Side-chain replacements in a minibinder against a PepSY domain

The target was a PepSY domain-containing protein from Rhodospirillales, possibly one domain of a larger protein.

Target sequence: MRHLSSLALGLATLLAAGSAFASDDLCTGTGPTKTEAEVRALYEGQGYKIRKFETDDGCYEIKGTDAAGKKVEVYINPWTGEAVKTKTYN

Starting design: MSLEDFREELEQLKEKAERARAKFERRASKATPEQRERFYSALNFHIGIIDYYLENGILPEDPEAMLRSLKSMLEYLKELVRSVP

Folding the sequences together gives this model.
């Protein structure tokens, strides 16, 4: 006389305690970024002359001149290499 | 550093401070009264310095030192934003 043990199926609820970080950065993305060297080559190949290269708000930031010789600041998405914002000063 | 270059750096720093403000405001309901006071006091001081130079069109004696100080203040604003859950 022994009771058959019922296997209790435990419901494993994975609470994804979401560190749901909605990124507040100007530039966002997933996966590998392009390197500074790759981005320099891309923009210099378009005729940009890069005086400064910086990173902030998730973006690459270049300061220099564009192909027309206009003074610019370009905010570049590191994942795509595309400009998300350009300020021109000439 | 030219006056024009200094003004351009100030305008960029002002834009970044405005983004920090927007980030803080999205979290502001979760901030204590002390955290809100600290953030807006620091923000107003930071913007006040920038606007003083932009409005008067002047170059400080050491513009690069001024920019370093303003960048430190901006990093402090960003730290205050991060301190709110």
């Amino acid at each position: 006389m022994r009771h058959l043990s019922s296997l209790a199926l435990g419901l494993a609820t994975l609470l994804a305690a979401g560190s749901a970080f909605a990124s507040d950065d100007l530039c966002t993305g997933t996966g590998p970024t392009k390197t500074e060297a790759e981005v320099r080559a891309l923009y210099e190949g378009q005729g940009y002359k890069i005086r400064k290269f910086e990173t902030d708000d998730g973006c690459y930031e270049i300061k220099g001149t564009d192909a027309a010789g206009k003074k610019v600041e370009v905010y570049i998405n590191p994942w795509t290499g595309e400009a998300v914002k350009t300020k021109t000063y000439n | 550093m030219s006056l024009e270059d200094f003004r351009e750096e100030l305008e960029q720093l002002k834009e970044k401070a405005e983004r920090a403000r927007a980030k803080f405001e999205r979290r502001a309901s979760k901030a204590t009264p002390e955290q809100r006071e600290r953030f807006y006091s620091a923000l107003n001081f930071h913007i006040g310095i920038i606007d003083y130079y932009l409005e008067n069109g002047i170059l400080p004696e050491d513009p690069e030192a001024m920019l370093r100080s303003l960048k430190s203040m901006l990093e402090y604003l960003k730290e205050l934003v991060r301190s709110v859950p």

The starting design, a helical minibinder of 85 residues, had no reliably predicted position on the target. Every structure and binding outcome here was computed, and none was measured. Each variant was built on and compared with the best design up to that point, called the working design. Replacements always refer to the binder.

1. Q12->S, in helix 1, left predicted affinity essentially unchanged. The serine hydrogen-bonded to target E73, but the starting design offered no dependable pose for comparison. The replacement was not kept.

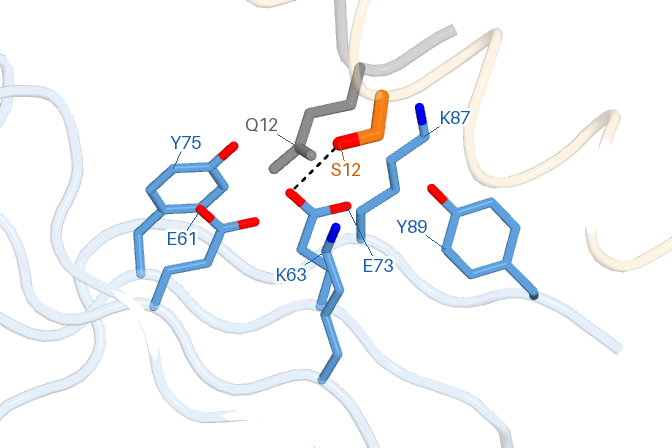
Q12->S beside target E61, K63, E73 and Y75, with the old side chain gray, the new one orange and target residues blue. Here and below, any dashes link polar atoms that lie close in one sampled model; only those that persist from model to model count as bonds in the text.

2. With E9->D/K23->R, both in helix 1, predicted affinity increased. Binder D9 formed salt bridges with target K52 and K63, although it lay near the like-charged E73. Binder R23 rested against target D24 and hydrogen-bonded to its backbone. Either replacement could have been responsible, and both entered the working design.

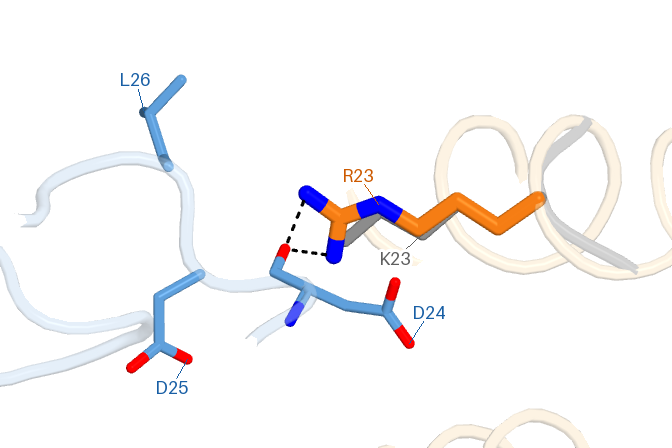
K23->R near target D24, D25 and L26, with the old binder laid onto the new pose.

3. R82->D, in helix 3, made no appreciable difference to predicted affinity and was set aside. Neither side chain kept a lasting contact with the target, which probably explains why the charge reversal mattered so little.

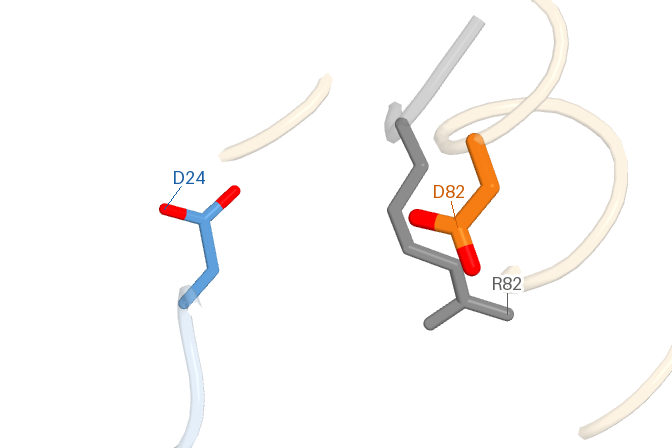
R82->D, shown with target D24.

4. Q12->S, now on the new working design, was expected to enhance affinity greatly. Glutamine had hydrogen-bonded to target E61, K63 and Y75 and leaned on E73, whereas serine simply hydrogen-bonded to E73. Elsewhere, binder E8 gained a salt bridge to target R51, and binder R19 left target D24 and L26 to pair with D56. The smaller residue may have let the helix settle better. It was kept, and the contrast with variant 1 showed that a replacement's effect can depend on its background.

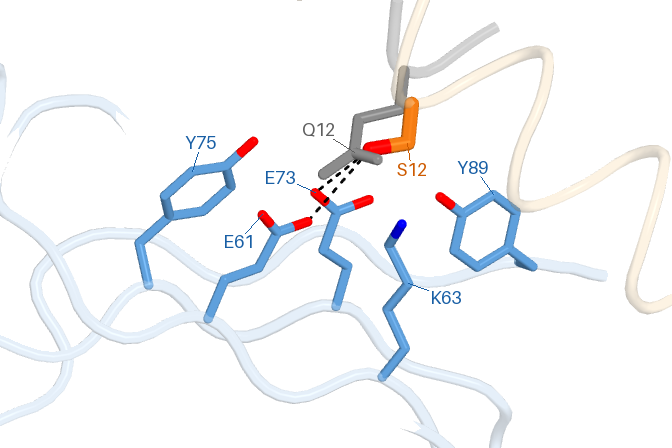
Q12->S among target E61, K63, E73, Y75 and Y89.

5. Predicted affinity fell sharply with S12->R/V84->I, and the pair was rejected. Serine had hydrogen-bonded to target E73, while V84, in a loop, had no regular contact. The variant could no longer be placed with confidence. Crowding by arginine was a plausible cause, though the two replacements were not separated.

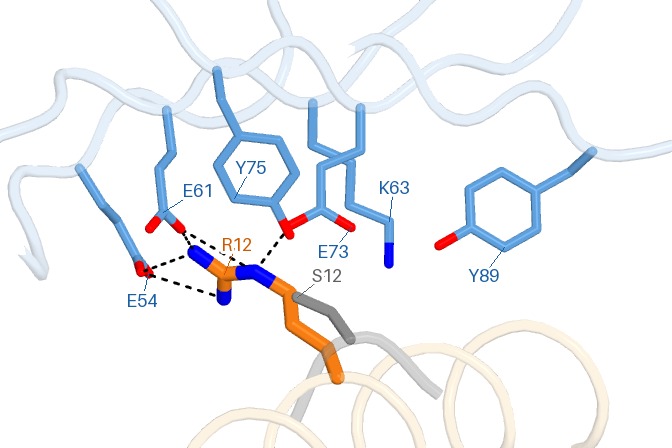
S12->R with target E54, E61, K63 and E73.

6. K16->M, in helix 1, was expected to give a much weaker binder and was dropped. Lysine had formed salt bridges with target D56 and E61, despite the nearby positive K63. Methionine retained only the packing against D56, and binder R19 lost a hydrogen bond to target Y75. This acidic patch apparently needed a positive partner.

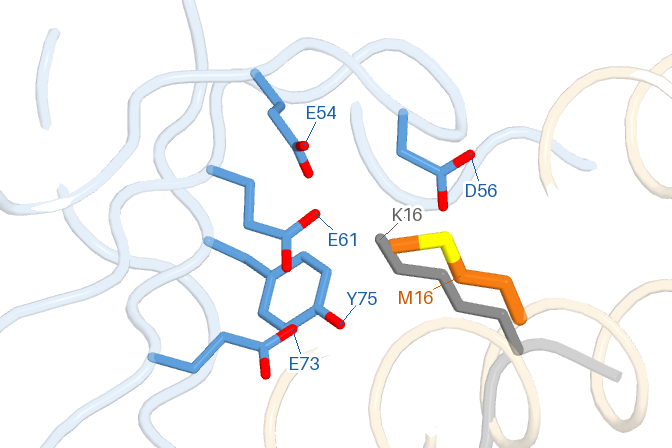
K16->M near target E54, D56 and E61.

7. S12->K caused a large decrease in predicted affinity, so serine stayed. In place of serine's hydrogen bond to target E73, lysine made salt bridges to E54, E61 and E73. However, binder E4 lost its bridge to target K71, and binder D5 lost its hold on target R51. The long side chain may have gained local pairings at the cost of displacing the start of the helix.

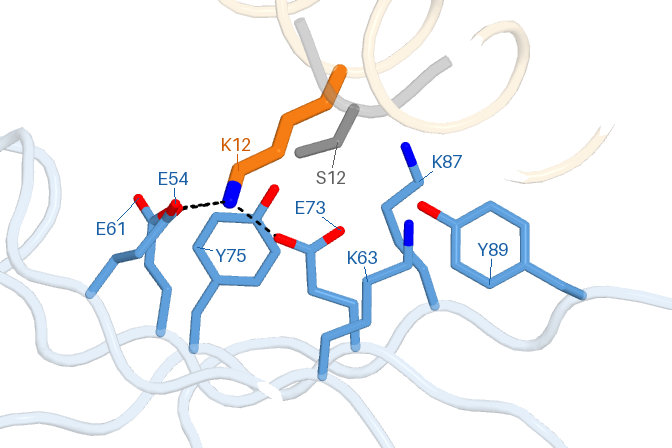
S12->K among target E54, E61, K63 and E73.

8. Predicted affinity rose with E8->I, in helix 1. Glutamate had bridged to target R51 and K71 while packing against K71 and Y89. Isoleucine kept only the packing, and binder D9 went from a salt bridge with target K63 to resting against it. The aromatic ring and the lysine's hydrocarbon stem probably suited a nonpolar neighbor, which costs less to strip of water. I8 joined the working design.

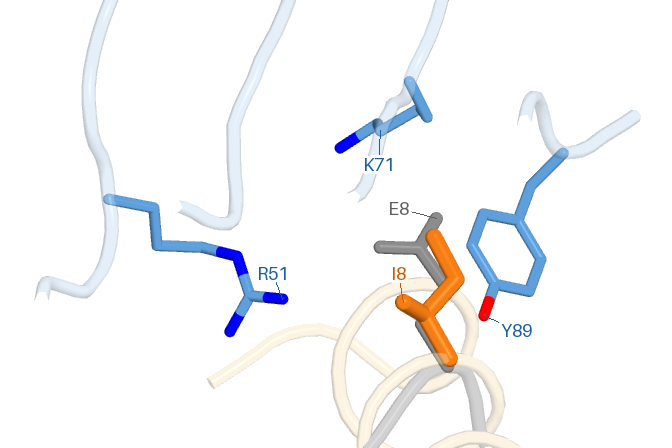
E8->I beside target R51, K71 and Y89.

9. I8->S/E64->D was expected to reduce affinity substantially and was discarded. Serine still touched target Y89 but no longer K71. In helix 3, the shorter D64 only grazed target K52, with which glutamate had formed a salt bridge. Binder S12 also lost a hydrogen bond that it had by then acquired to target E61. Either shortening could have contributed.

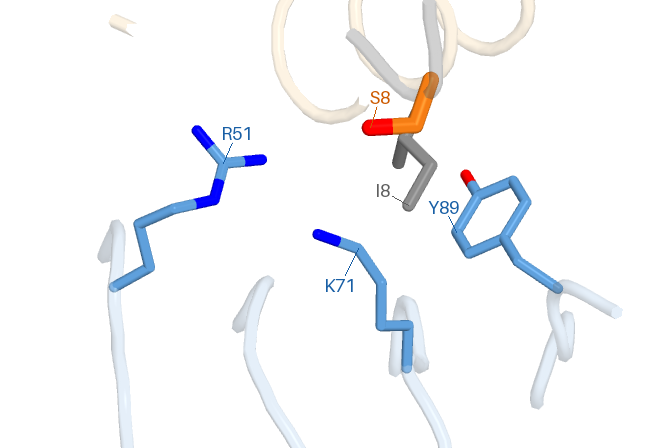
I8->S with target R51, K71 and Y89.

10. M1->D/S12->D gave a lower predicted affinity and was not adopted. Methionine had hardly reached the target, whereas D1 bridged to target K71. At position 12, aspartate traded serine's hydrogen bonds to target E61 and E73 for a bridge to K63 and a hydrogen bond to Y75. It also put negative charge beside target E54, E61 and E73, a likely penalty, though it was not tested alone.

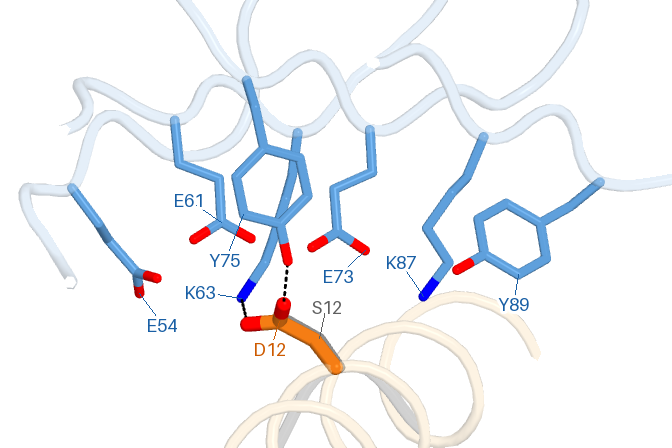
S12->D among target E54, E61, K63, E73 and Y75.

11. D9->E lowered predicted affinity steeply, and aspartate was retained. Glutamate kept the salt bridges to target R51 and K52 and added one to K63, but it approached the negative E54, and binder R19 lost its bridge to target D56. One extra methylene group seemed enough to disturb the fit along the helix.

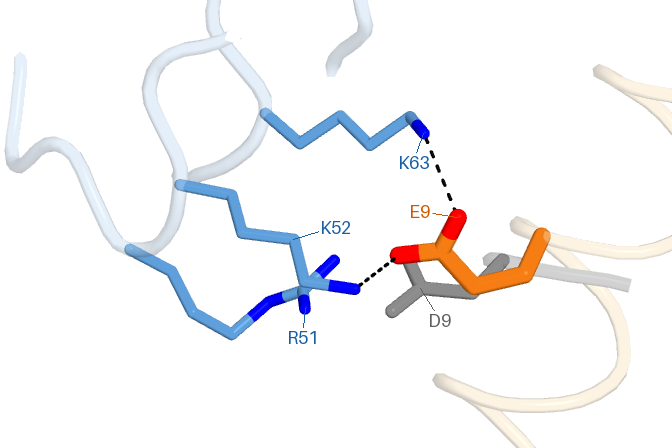
D9->E facing target R51, K52 and K63.

12. I8->E/R23->K was expected to be a weaker binder and was passed over. Glutamate restored the salt bridges to target R51 and K71, while lysine reproduced arginine's contacts with target D24 and D57. Together with variant 8, this pointed to the loss of isoleucine as the likelier cause.

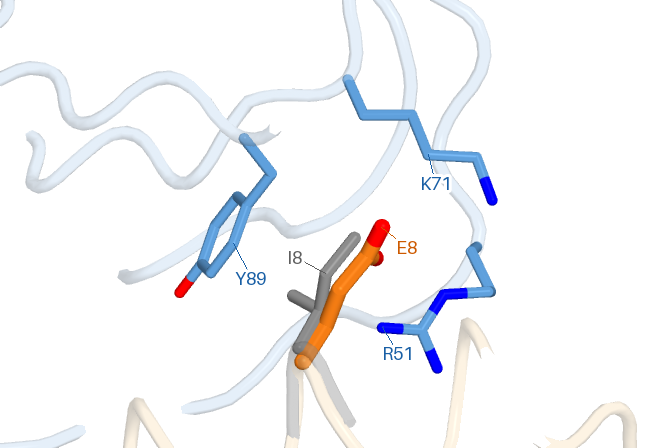
I8->E next to target R51, K71 and Y89.

13. With I8->V, predicted affinity held about steady. Valine packed against target Y89 but lacked isoleucine's contact with K71, suggesting that a branched nonpolar group on the tyrosine was sufficient. The working design kept isoleucine.

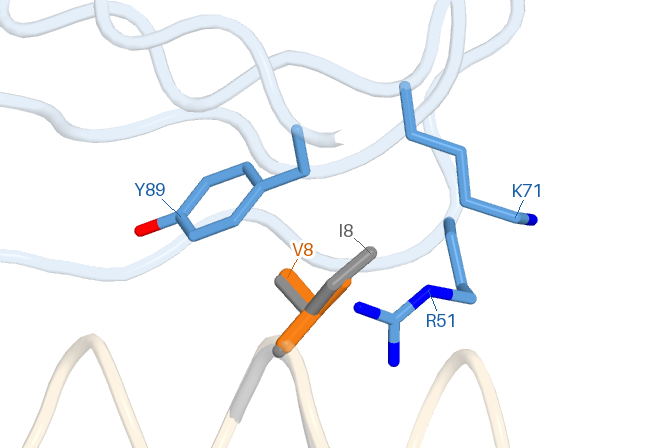
I8->V, shown with target R51, K71 and Y89.

14. E15->D, in helix 1, had little effect on predicted affinity and was not kept. Glutamate had bridged to target K85 and K87 and packed on K87, while aspartate made only the K87 bridge. Preserving the negative charge may have been enough.

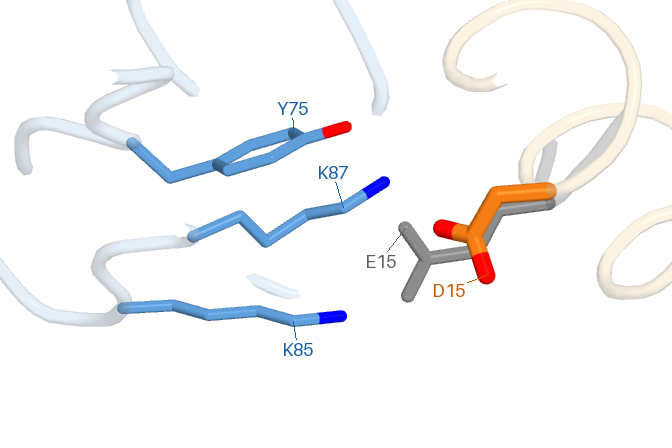
E15->D near target Y75, K85 and K87.

15. Predicted affinity stayed level with E11->Q, also in helix 1. Glutamate had only brushed target K87 and Y89, and glutamine rested against Y89. The added contact brought no evident benefit, so E11 remained.

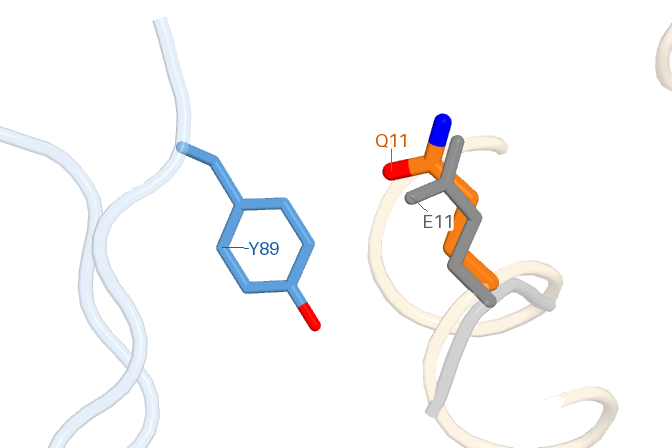
E11->Q beside target Y89.

16. E11->N likewise left predicted affinity about where it was and was not carried forward. Asparagine, like glutamate, scarcely met target Y89. Position 11 appeared to lie at the tolerant rim of the interface.

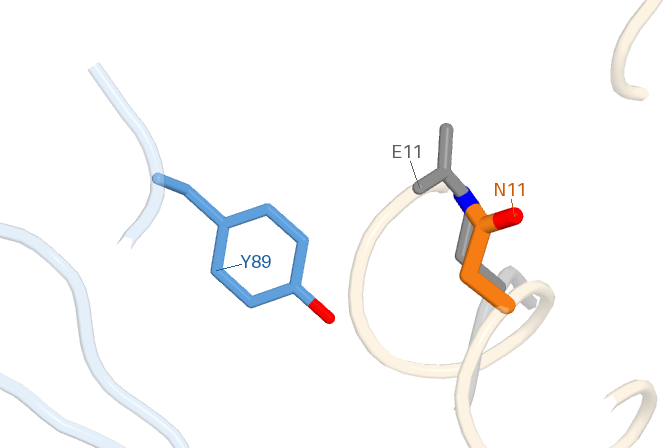
E11->N, shown with target Y89.

17. R23->I/R27->K, in helix 1, produced no clear change in predicted affinity and was left out. Isoleucine still lay against target D24, but without arginine's hydrogen bond to its backbone or salt bridge to D57. K27 lost the bridge that R27 had made to target D24. Binder R19 shifted from target D56 to the D24 backbone, perhaps compensating in part.

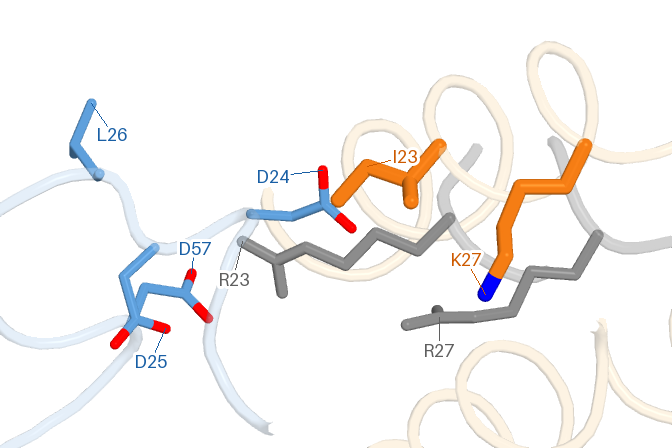
R23->I/R27->K near target D24, D25, L26 and D57.

18. Predicted affinity dropped markedly with D9->E/E15->Y, which was rejected. Binder E9 again added a bridge to target K63, while Y15 lay against target Y75, K85 and K87 without glutamate's salt bridges. Binder R19 and E64 lost their bridges to target D56 and K52, respectively. Since D9->E alone had caused a large predicted loss, the tyrosine could not be judged.

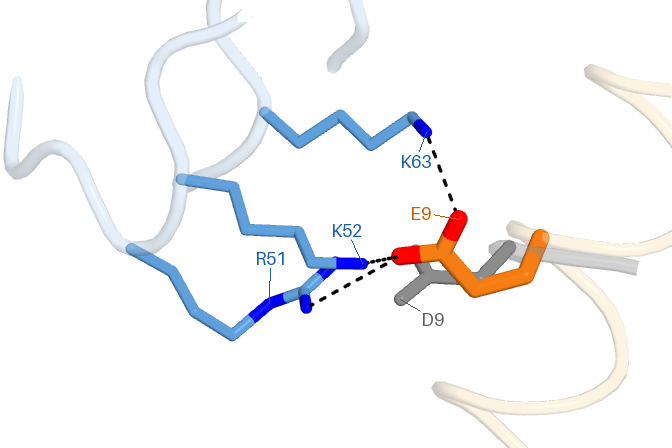
D9->E with target R51, K52 and K63.

19. R26->D/K78->D was expected to reduce affinity and was not kept. R26, in helix 1, had bridged to target D24, and K78, in helix 3, to target D56 and D57. Neither aspartate held a contact, and binder K71 also lost its bridge to target E54. Negative charges probably suited this acidic surface poorly, though their separate effects were unknown.

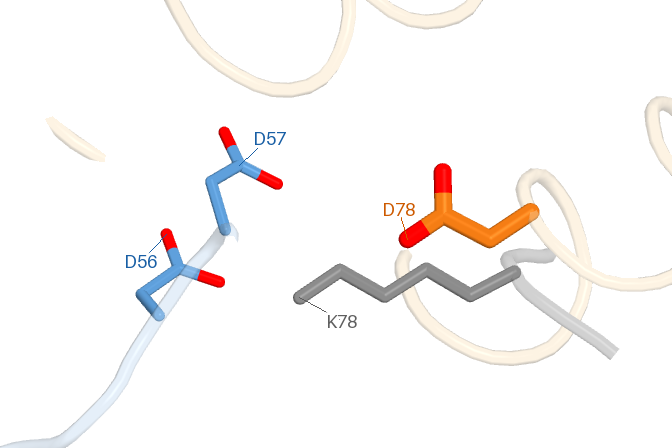
K78->D near target D56 and D57.

The best design overall was variant 8, carrying E8->I/E9->D/Q12->S/K23->R. It had a confidently modelled interface and was expected to be a far stronger binder than the starting design.

Final design: MSLEDFRIDLESLKEKAERARARFERRASKATPEQRERFYSALNFHIGIIDYYLENGILPEDPEAMLRSLKSMLEYLKELVRSVP

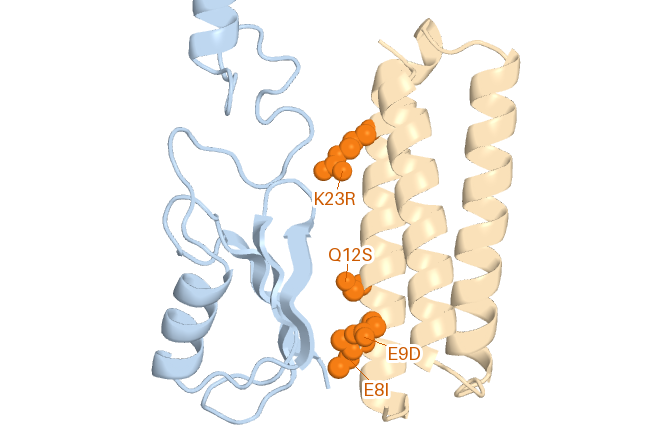
The whole final complex, with the target pale blue, the binder pale orange and the side chains that differ from the start as orange spheres.

For this target, the predictions favor an interface carried by helix 1 and supported by helix 3. Binder position 8 prefers a branched nonpolar residue, isoleucine or valine, against target Y89. Position 9 prefers aspartate by target R51 and K52, position 12 a small neutral serine by target E61 and E73, and position 16 a positive lysine by target D56 and E61.

Around this core, the modelled charges are largely complementary. Acidic binder positions 5, 15 and 64 meet the target's basic side chains, while binder R19, R26, K71 and K78 meet its acidic ones. Positions 11 and 82, and 23 and 27 as a pair, tolerated the replacements tried.

The predictions argue against long or charged side chains at binder position 12, glutamate at 8 or 9, loss of the charge at 16, and acidic residues at 26 and 78 together. Above all, they favor side chains sized to the site, since extra salt bridges repeatedly came with lower predicted affinity.